The target was a signal peptidase of the peptidase S26 family, from Enterobacterales.

Target sequence: MYFKSYPASYTKNDTVLVCLDDEIARWSVDHHIIAGGLGCRQSAPLLKKIVATEGDRVTVTHKGIVVNDVLVPNTAPIARKIKQWNIIDREILLKPTEYIVVANQNNLSFDSRYFGVVTDRNITAKIRPFYLFD

Starting minibinder sequence: MGRPRLILYALTDRDGEEGLFLVEISPDGRARFAIRISLPPGFEVTERTREAIERAFLEELERFRREYGFDDYLDNSPVVPEFDIEEVLRRFQ

The two are predicted to dock like this:
Amino acid sequence: MYFKSYPASYTKNDTVLVCLDDEIARWSVDHHIIAGGLGCRQSAPLLKKIVATEGDRVTVTHKGIVVNDVLVPNTAPIARKIKQWNIIDREILLKPTEYIVVANQNNLSFDSRYFGVVTDRNITAKIRPFYLFD
Amino acid sequence: MGRPRLILYALTDRDGEEGLFLVEISPDGRARFAIRISLPPGFEVTERTREAIERAFLEELERFRREYGFDDYLDNSPVVPEFDIEEVLRRFQ
Repeated sequence: MYFKSYPASYTKNDTVLVCLDDEIARWSVDHHIIAGGLGCRQSAPLLKKIVATEGDRVTVTHKGIVVNDVLVPNTAPIARKIKQWNIIDREILLKPTEYIVVANQNNLSFDSRYFGVVTDRNITAKIRPFYLFD
Repeated sequence: MGRPRLILYALTDRDGEEGLFLVEISPDGRARFAIRISLPPGFEVTERTREAIERAFLEELERFRREYGFDDYLDNSPVVPEFDIEEVLRRFQ
């Protein structure tokens, strides 16, 4: 055992910045799925919302991400050109530090519908609205 | 249809460092570009500094869009260069 993982204080509906594991990030930048840049090792960070946390039951079906038997709206993995990484094809129970993230205002979002579980090592910041211009 | 929204988020990273994160969100809800802003101690966001931040953000976003060519679609995840707010304000003062 190395050091204790600090408890993530992330909860459902938190907006977070996510850095993907290097292989997924590099592929995604190379295929113009996400932006290259600074912030993560291989890419710009992703802006996503947490929809599942420790203790939630999760699967991804053709209709989308299902959390505790409830379909998360607008999460069907419909983009055929997107490589499906880490598919959750059987229901899993999320462990401590495991999360499901989406940007489901966009039905083409590159999120957990394709890359599955992210952990607190992938989450680099929590953000909340501070100021709305215009 | 709406126009893109500019949202300034308060940011806390996993080391506990506080900051701001300025994001352009398209009318369909995609985050197009974003810039992390490191604030000097005691810096206040006021109406005057807000306008300077917005101008600098839009200019940097346009530069990054030219450099990367991003007008697509699937998930234009934020481009996050860290920039110095004092340098940005200097450009527009």

All structures and all effects on binding reported here came from computation, and none was measured in an experiment.

## Variant 1: F70I and S77L

The paired substitutions F70I and S77L were disfavored by the calculation, leaving the starting design as the incumbent, or best so far. Both lay in a binder loop, where S77 had rested against target L46 and F70 had no lasting contact with the target. The variant could not be placed reliably, and neither substitution could be blamed alone.

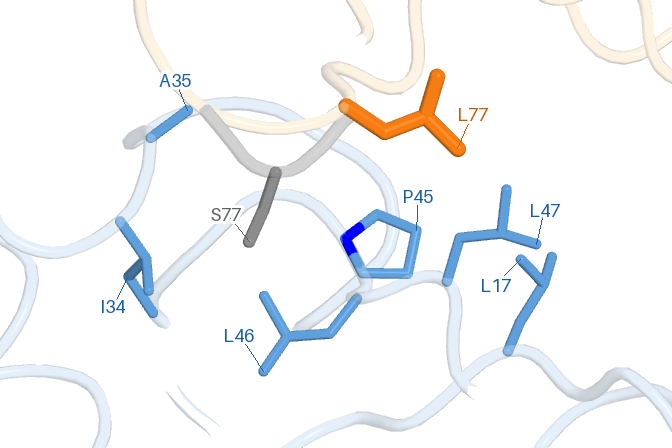
S77L near target P45, L46 and L47, with the old side chain in gray, the new one in orange and target residues in blue. Each close-up shows one of several predicted models, with close polar atoms joined by dashes; only those that persist from model to model count as bonds in the text.

## Variant 2: D75S

With D75S, predicted affinity was lower. The binder's loop aspartate had formed a salt bridge with target K48, hydrogen-bonded to target S109 and the F110 backbone, and lain against both. Serine is shorter and uncharged, so losing this network probably explained why no dependable complex emerged.

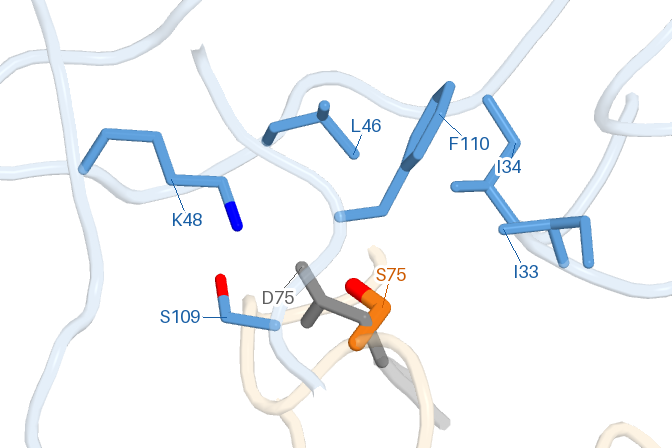
D75S with target K48, S109 and F110.

## Variant 3: R50K

R50K was a predicted loss. From the binder's first helix, R50 had hydrogen-bonded to target Y131 and leaned on target Y131 and F133. The lysine variant's placement was uncertain, suggesting that positive charge alone could not replace arginine's reach and flat guanidinium group beside these rings.

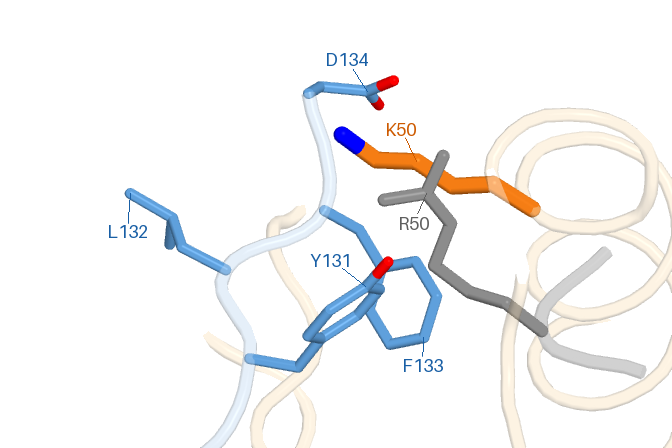
R50K, overlaid on the earlier design's pose, with target Y131 and F133.

## Variant 4: D28Y and F70M

A binder carrying D28Y and F70M was less likely to bind, by the model. In the binder's loops, D28 had only grazed target Q105, and F70 had held no persistent target contact. Such sparse contacts did not explain why the binding mode became unclear.

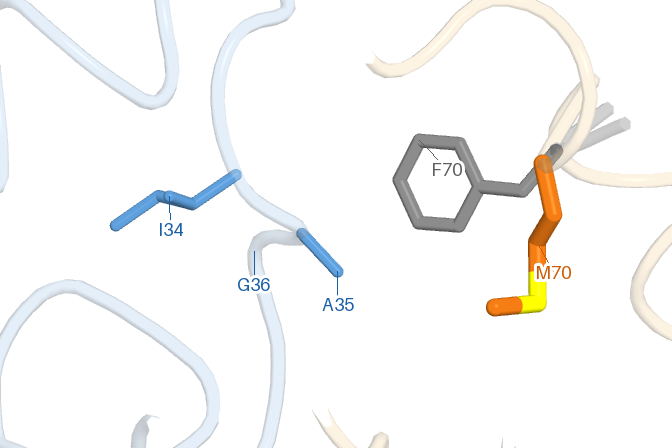
F70M with target I34, A35 and G36.

## Variant 5: A10E and D75Q

Together, A10E and D75Q were predicted to be damaging, and no reliable arrangement was found. In the binder's first strand, A10 had paired its backbone with target R128 and nestled against target R128 and F130. Glutamate may have crowded that spot, while neutral glutamine at 75 could not keep the salt bridge to target K48. Either could have been responsible.

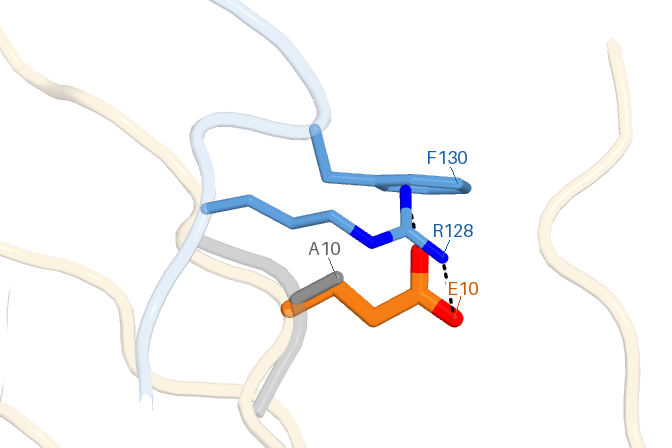
A10E with target R128 and F130.

## Variant 6: A10D and F70L

The calculation disfavored A10D with F70L and left the binder's position unresolved. An acid at binder position 10 might have been expected to suit target R128, but it also put charge where a methyl group had met target F130, and aspartate is a poor strand former. The accompanying change at F70, which lacked a regular target partner, kept the cause ambiguous.

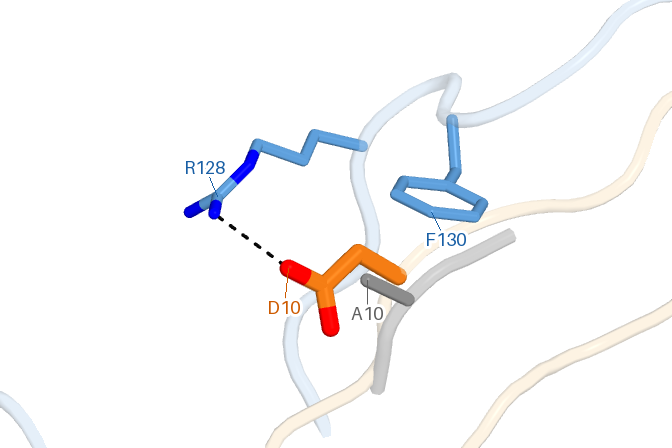
A10D with target R128 and F130.

## Variant 7: Y9H and E47Q

Predicted affinity fell with Y9H and E47Q. Binder Y9, in the first strand, had covered target I127, R128 and P129, whereas E47 in the first helix had merely brushed target Y131. The smaller, more polar histidine plausibly covered that patch less well, though the pairing and the doubtful structure prevented a firm assignment.

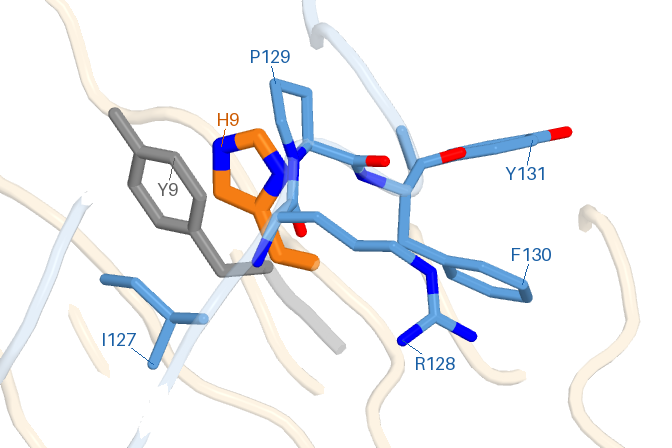
Y9H, superimposed on the earlier design's pose, with target I127, R128 and P129.

## Variant 8: Y68V and V80R

Y68V with V80R was predicted to be tolerated, without displacing the incumbent. Helix residue Y68 had skimmed target G36 and loop residue V80 had touched target P45, but neither replacement held a contact. The binder settled differently, with its R5 leaving target L132 and its L74 leaving target I33 and I82. These contacts appeared dispensable in the new arrangement.

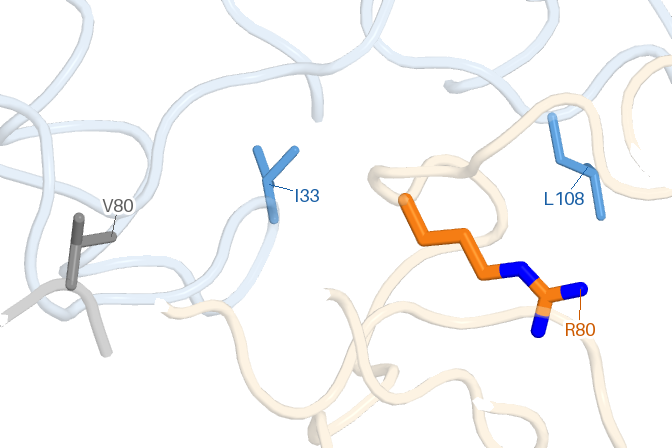
V80R, with the old binder laid onto the new pose, and target I33 and L108.

## Variant 9: R14Y

R14Y made binding less likely, by the model. In the loop after the binder's first strand, R14 had hydrogen-bonded to the backbone of target R121, paired its own backbone with target T124 and lain against that residue. A bulky ring may have fitted poorly here, but the modelled complex was too uncertain to show which contact, if any, mattered.

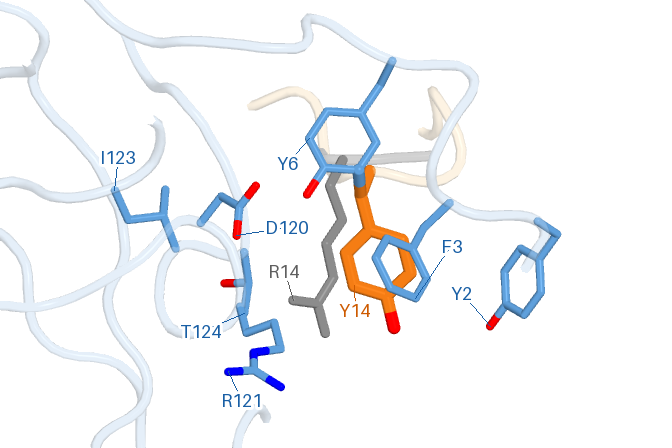
R14Y with target R121, I123 and T124.

## Variant 10: R14Q and V80M

Combining R14Q with V80M gave a predicted loss and no trustworthy placement. Glutamine shortened the binder side chain beside target R121 and T124, while methionine lengthened the one that had touched target P45. The contacts did not reveal which change was costly.

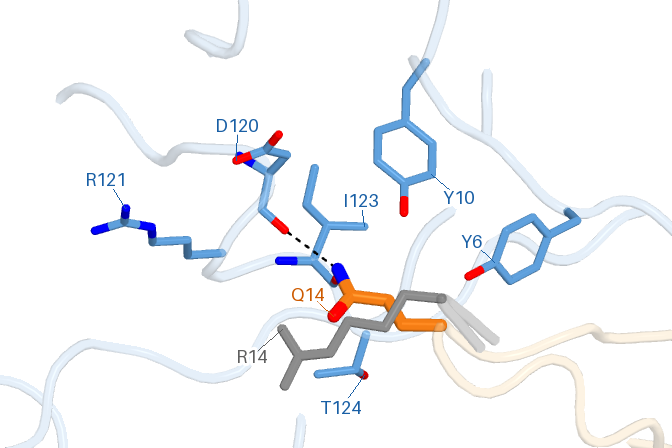
R14Q with target R121, I123 and T124.

## Variant 11: Y9I

Y9I was disfavored by the calculation, which found no convincing complex. Isoleucine is hydrophobic and suits a strand, but it lacks the flat face of the tyrosine that had lain over target I127, R128 and P129. Hydrophobicity alone therefore seemed insufficient at binder position 9.

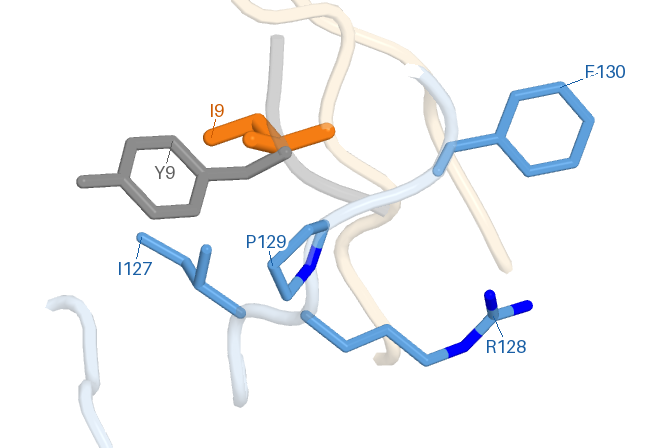
Y9I with target I127, R128 and P129.

## Variant 12: Y9F and A31P

Y9F with A31P left predicted affinity about level, and the incumbent stayed. Binder F9 kept tyrosine's contacts with target I127, R128 and P129, suggesting that the ring mattered more than the hydroxyl. Loop residue P31 lost alanine's faint touch on target L47. As the binder shifted, its E82, V88 and L89 reached target A103, P129 and L132, respectively, while its L74 left target I33, I82 and L108.

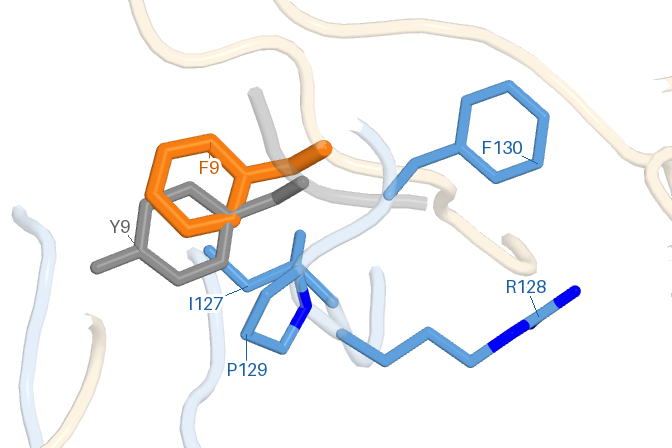
Y9F with target I127, R128 and P129.

## Variant 13: Y68R

Y68R was predicted to be damaging, and the binder's location became doubtful. The tyrosine in its first helix had made only glancing contact with target G36, which did not account for the result. Since valine had been tolerated here alongside V80R, the site may have preferred a nonpolar residue.

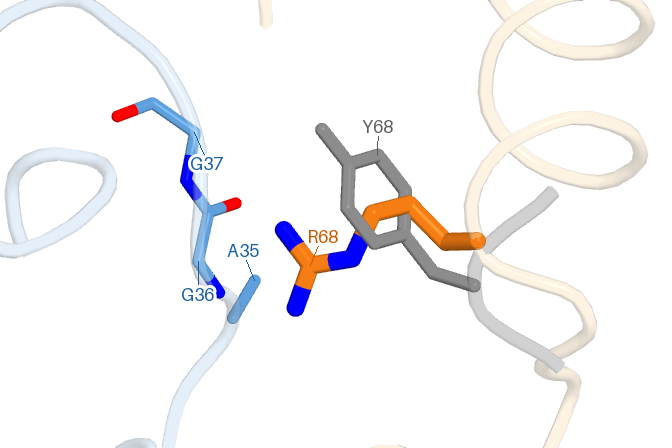
Y68R, placed on the earlier design's pose, with target A35, G36 and G37.

## Variant 14: V79P

V79P brought a large predicted gain and became the incumbent. The loop valine had lightly touched target A35, G36 and A44, and proline was similarly marginal against target L38 and A44. The notable changes lay elsewhere: binder N76 gained backbone hydrogen bonding with target L47 and binder P81 settled against target L38, although binder I7 lost target L132. Proline restricts backbone rotation, so it probably held the loop in a shape that let its neighbors engage.

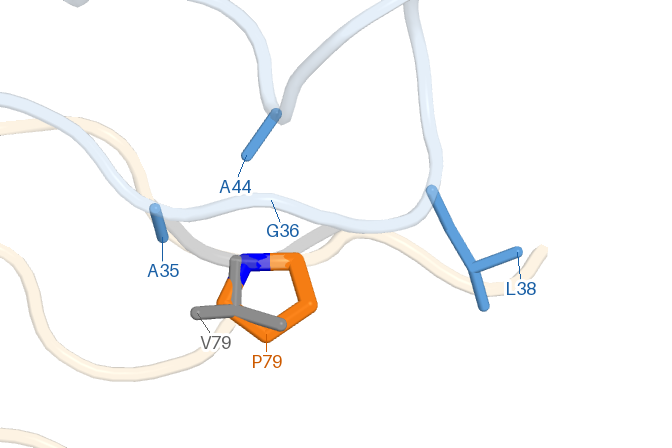
V79P with target A35, G36, L38 and A44.

## Variant 15: R14P and V80T

Added to V79P, R14P and V80T were predicted to be advantageous, and all three were carried forward in the new incumbent. Binder P14 still touched target T124 but lost arginine's hydrogen bonds to the target R121 and T124 backbones. Binder R36, in the third strand, now bonded to the T124 backbone, perhaps compensating. Binder T80 kept valine's backbone pairing with target L38 and its contact with target P45, while binder R5 lost target L132. Neither substitution was tested alone, so the credit could not be divided.

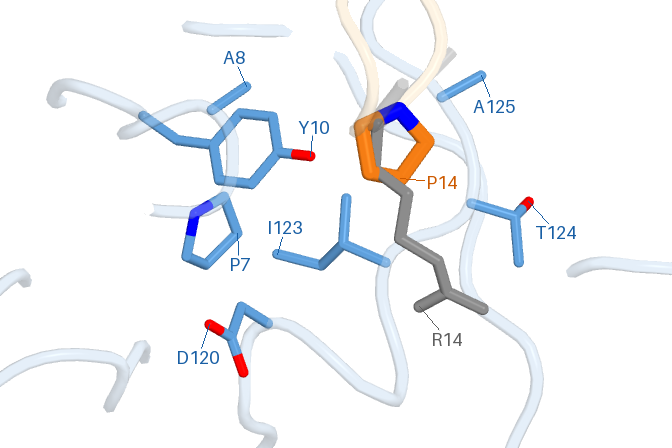
R14P with target I123, T124 and A125.

## Variant 16: Y9M

Predicted affinity was far lower with Y9M, and no clear binding mode survived. Binder Y9 had still covered target I127, R128 and P129 in the incumbent. Flexible methionine, like isoleucine earlier, apparently could not stand in for a rigid six-membered aromatic ring.

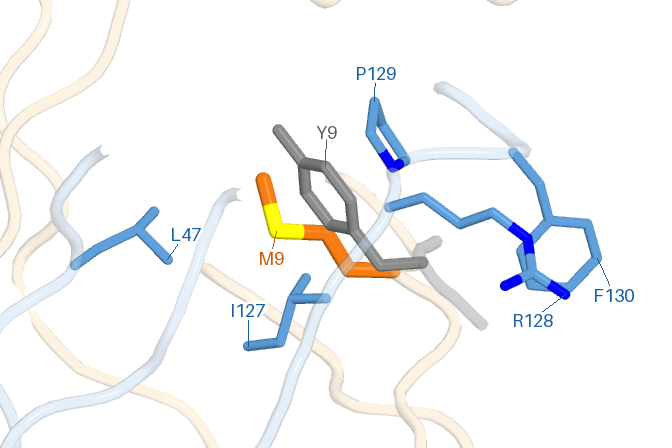
Y9M with target I127, R128 and P129.

## Variant 17: D75M

D75M was strongly disfavored by the calculation. In the incumbent, binder D75 had paired its backbone with target I33, formed the salt bridge to target K48, hydrogen-bonded to the target F110 backbone and sat against target S109 and F110. Methionine has no carboxylate to meet those polar partners, a likely reason the variant lacked a credible placement.

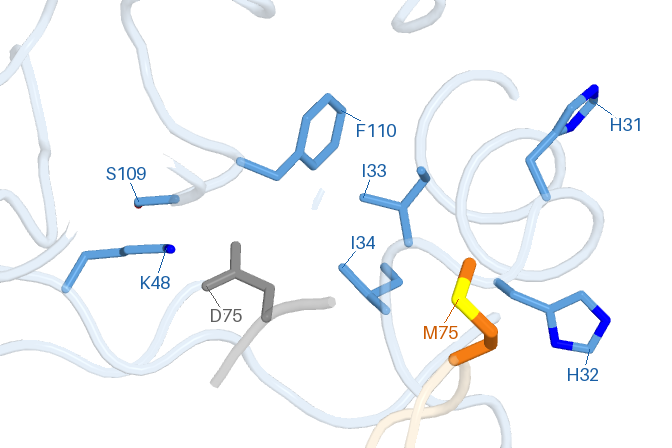
D75M, overlaid on the earlier design's pose, with target I33, K48, S109 and F110.

## Variant 18: L74P and D75S

L74P with D75S produced a large predicted loss and an unreliable complex. Binder loop residue L74 had made backbone hydrogen bonds with target H32 and I33 and rested on I33. Proline lacks an amide hydrogen and may have disrupted that pairing, but serine at 75, which removed the charge facing target K48, had already been disfavored alone.

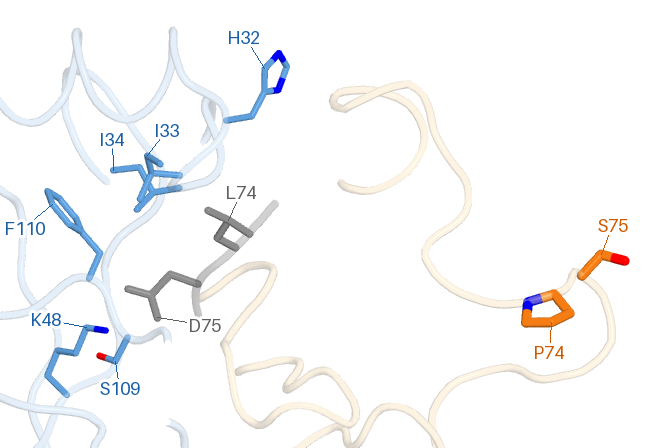
D75S and L74P, superimposed on the earlier design's pose, with target H32, I33, K48 and F110.

## Variant 19: R30I and L74P

With R30I and L74P, the binder was much less likely to bind, by the model, and could not be positioned with confidence. Its loop residue R30 had no sustained target contact in the incumbent. Suspicion thus fell on the proline disturbing backbone pairing with target H32 and I33, although L74P was never isolated.

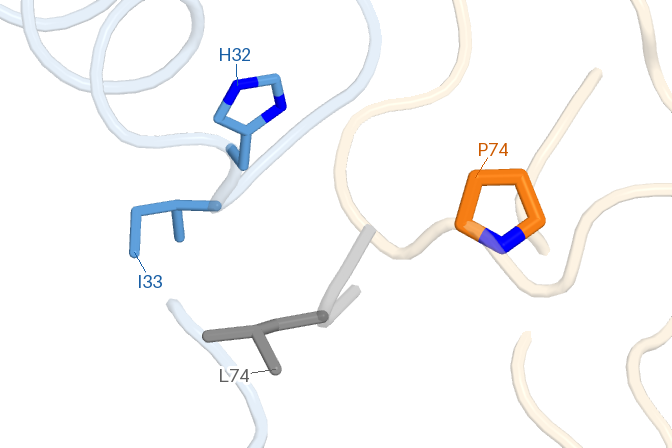
L74P, placed on the earlier design's pose, with target H32 and I33.

## The final design

Variant 15, carrying R14P, V79P and V80T, was the best design overall. It had a confidently modelled interface and was predicted to bind far better than the start.

Final sequence: MGRPRLILYALTDPDGEEGLFLVEISPDGRARFAIRISLPPGFEVTERTREAIERAFLEELERFRREYGFDDYLDNSPPTPEFDIEEVLRRFQ

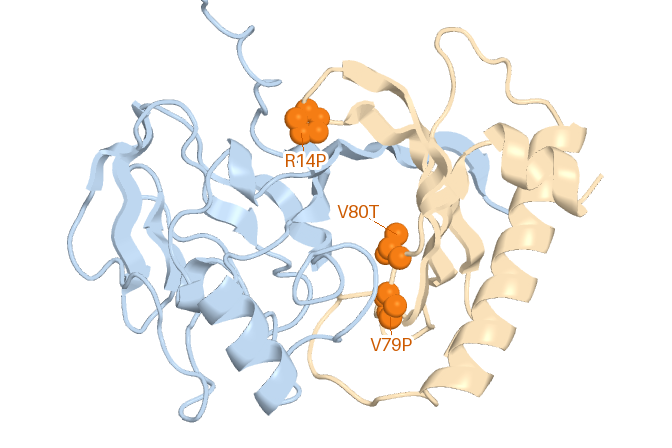
The whole final complex, with the target in pale blue, the binder in pale orange and side chains that differ from the start as orange spheres.

## What the predictions favored

The predictions favored a binder whose first strand paired, through L6, L8, A10 and T12, with the target backbone between K126 and F133. Binder position 9 suited tyrosine or phenylalanine over target I127, R128 and P129, and position 50 preferred arginine to lysine beside target Y131 and F133. Alanine remained the choice at binder position 10, though its acidic replacements were only tested in pairs.

The second anchor was the binder loop from Y73 to P81. It favored aspartate at 75 for target K48 and the F110 backbone, leucine at 74 with its backbone paired to target H32 and I33, and proline at 79, the only single substitution to give a predicted gain. Proline at binder position 14 and threonine at 80 were favored as a pair.

The calculations argued against aliphatic residues at binder position 9, neutral residues at 75, tyrosine at 14, arginine at 68 and, less certainly, acids at 10 and proline at 74. Every variant that replaced binder F70 was also disfavored, though always with a second substitution, so a residue without target contacts could not be assumed free to change.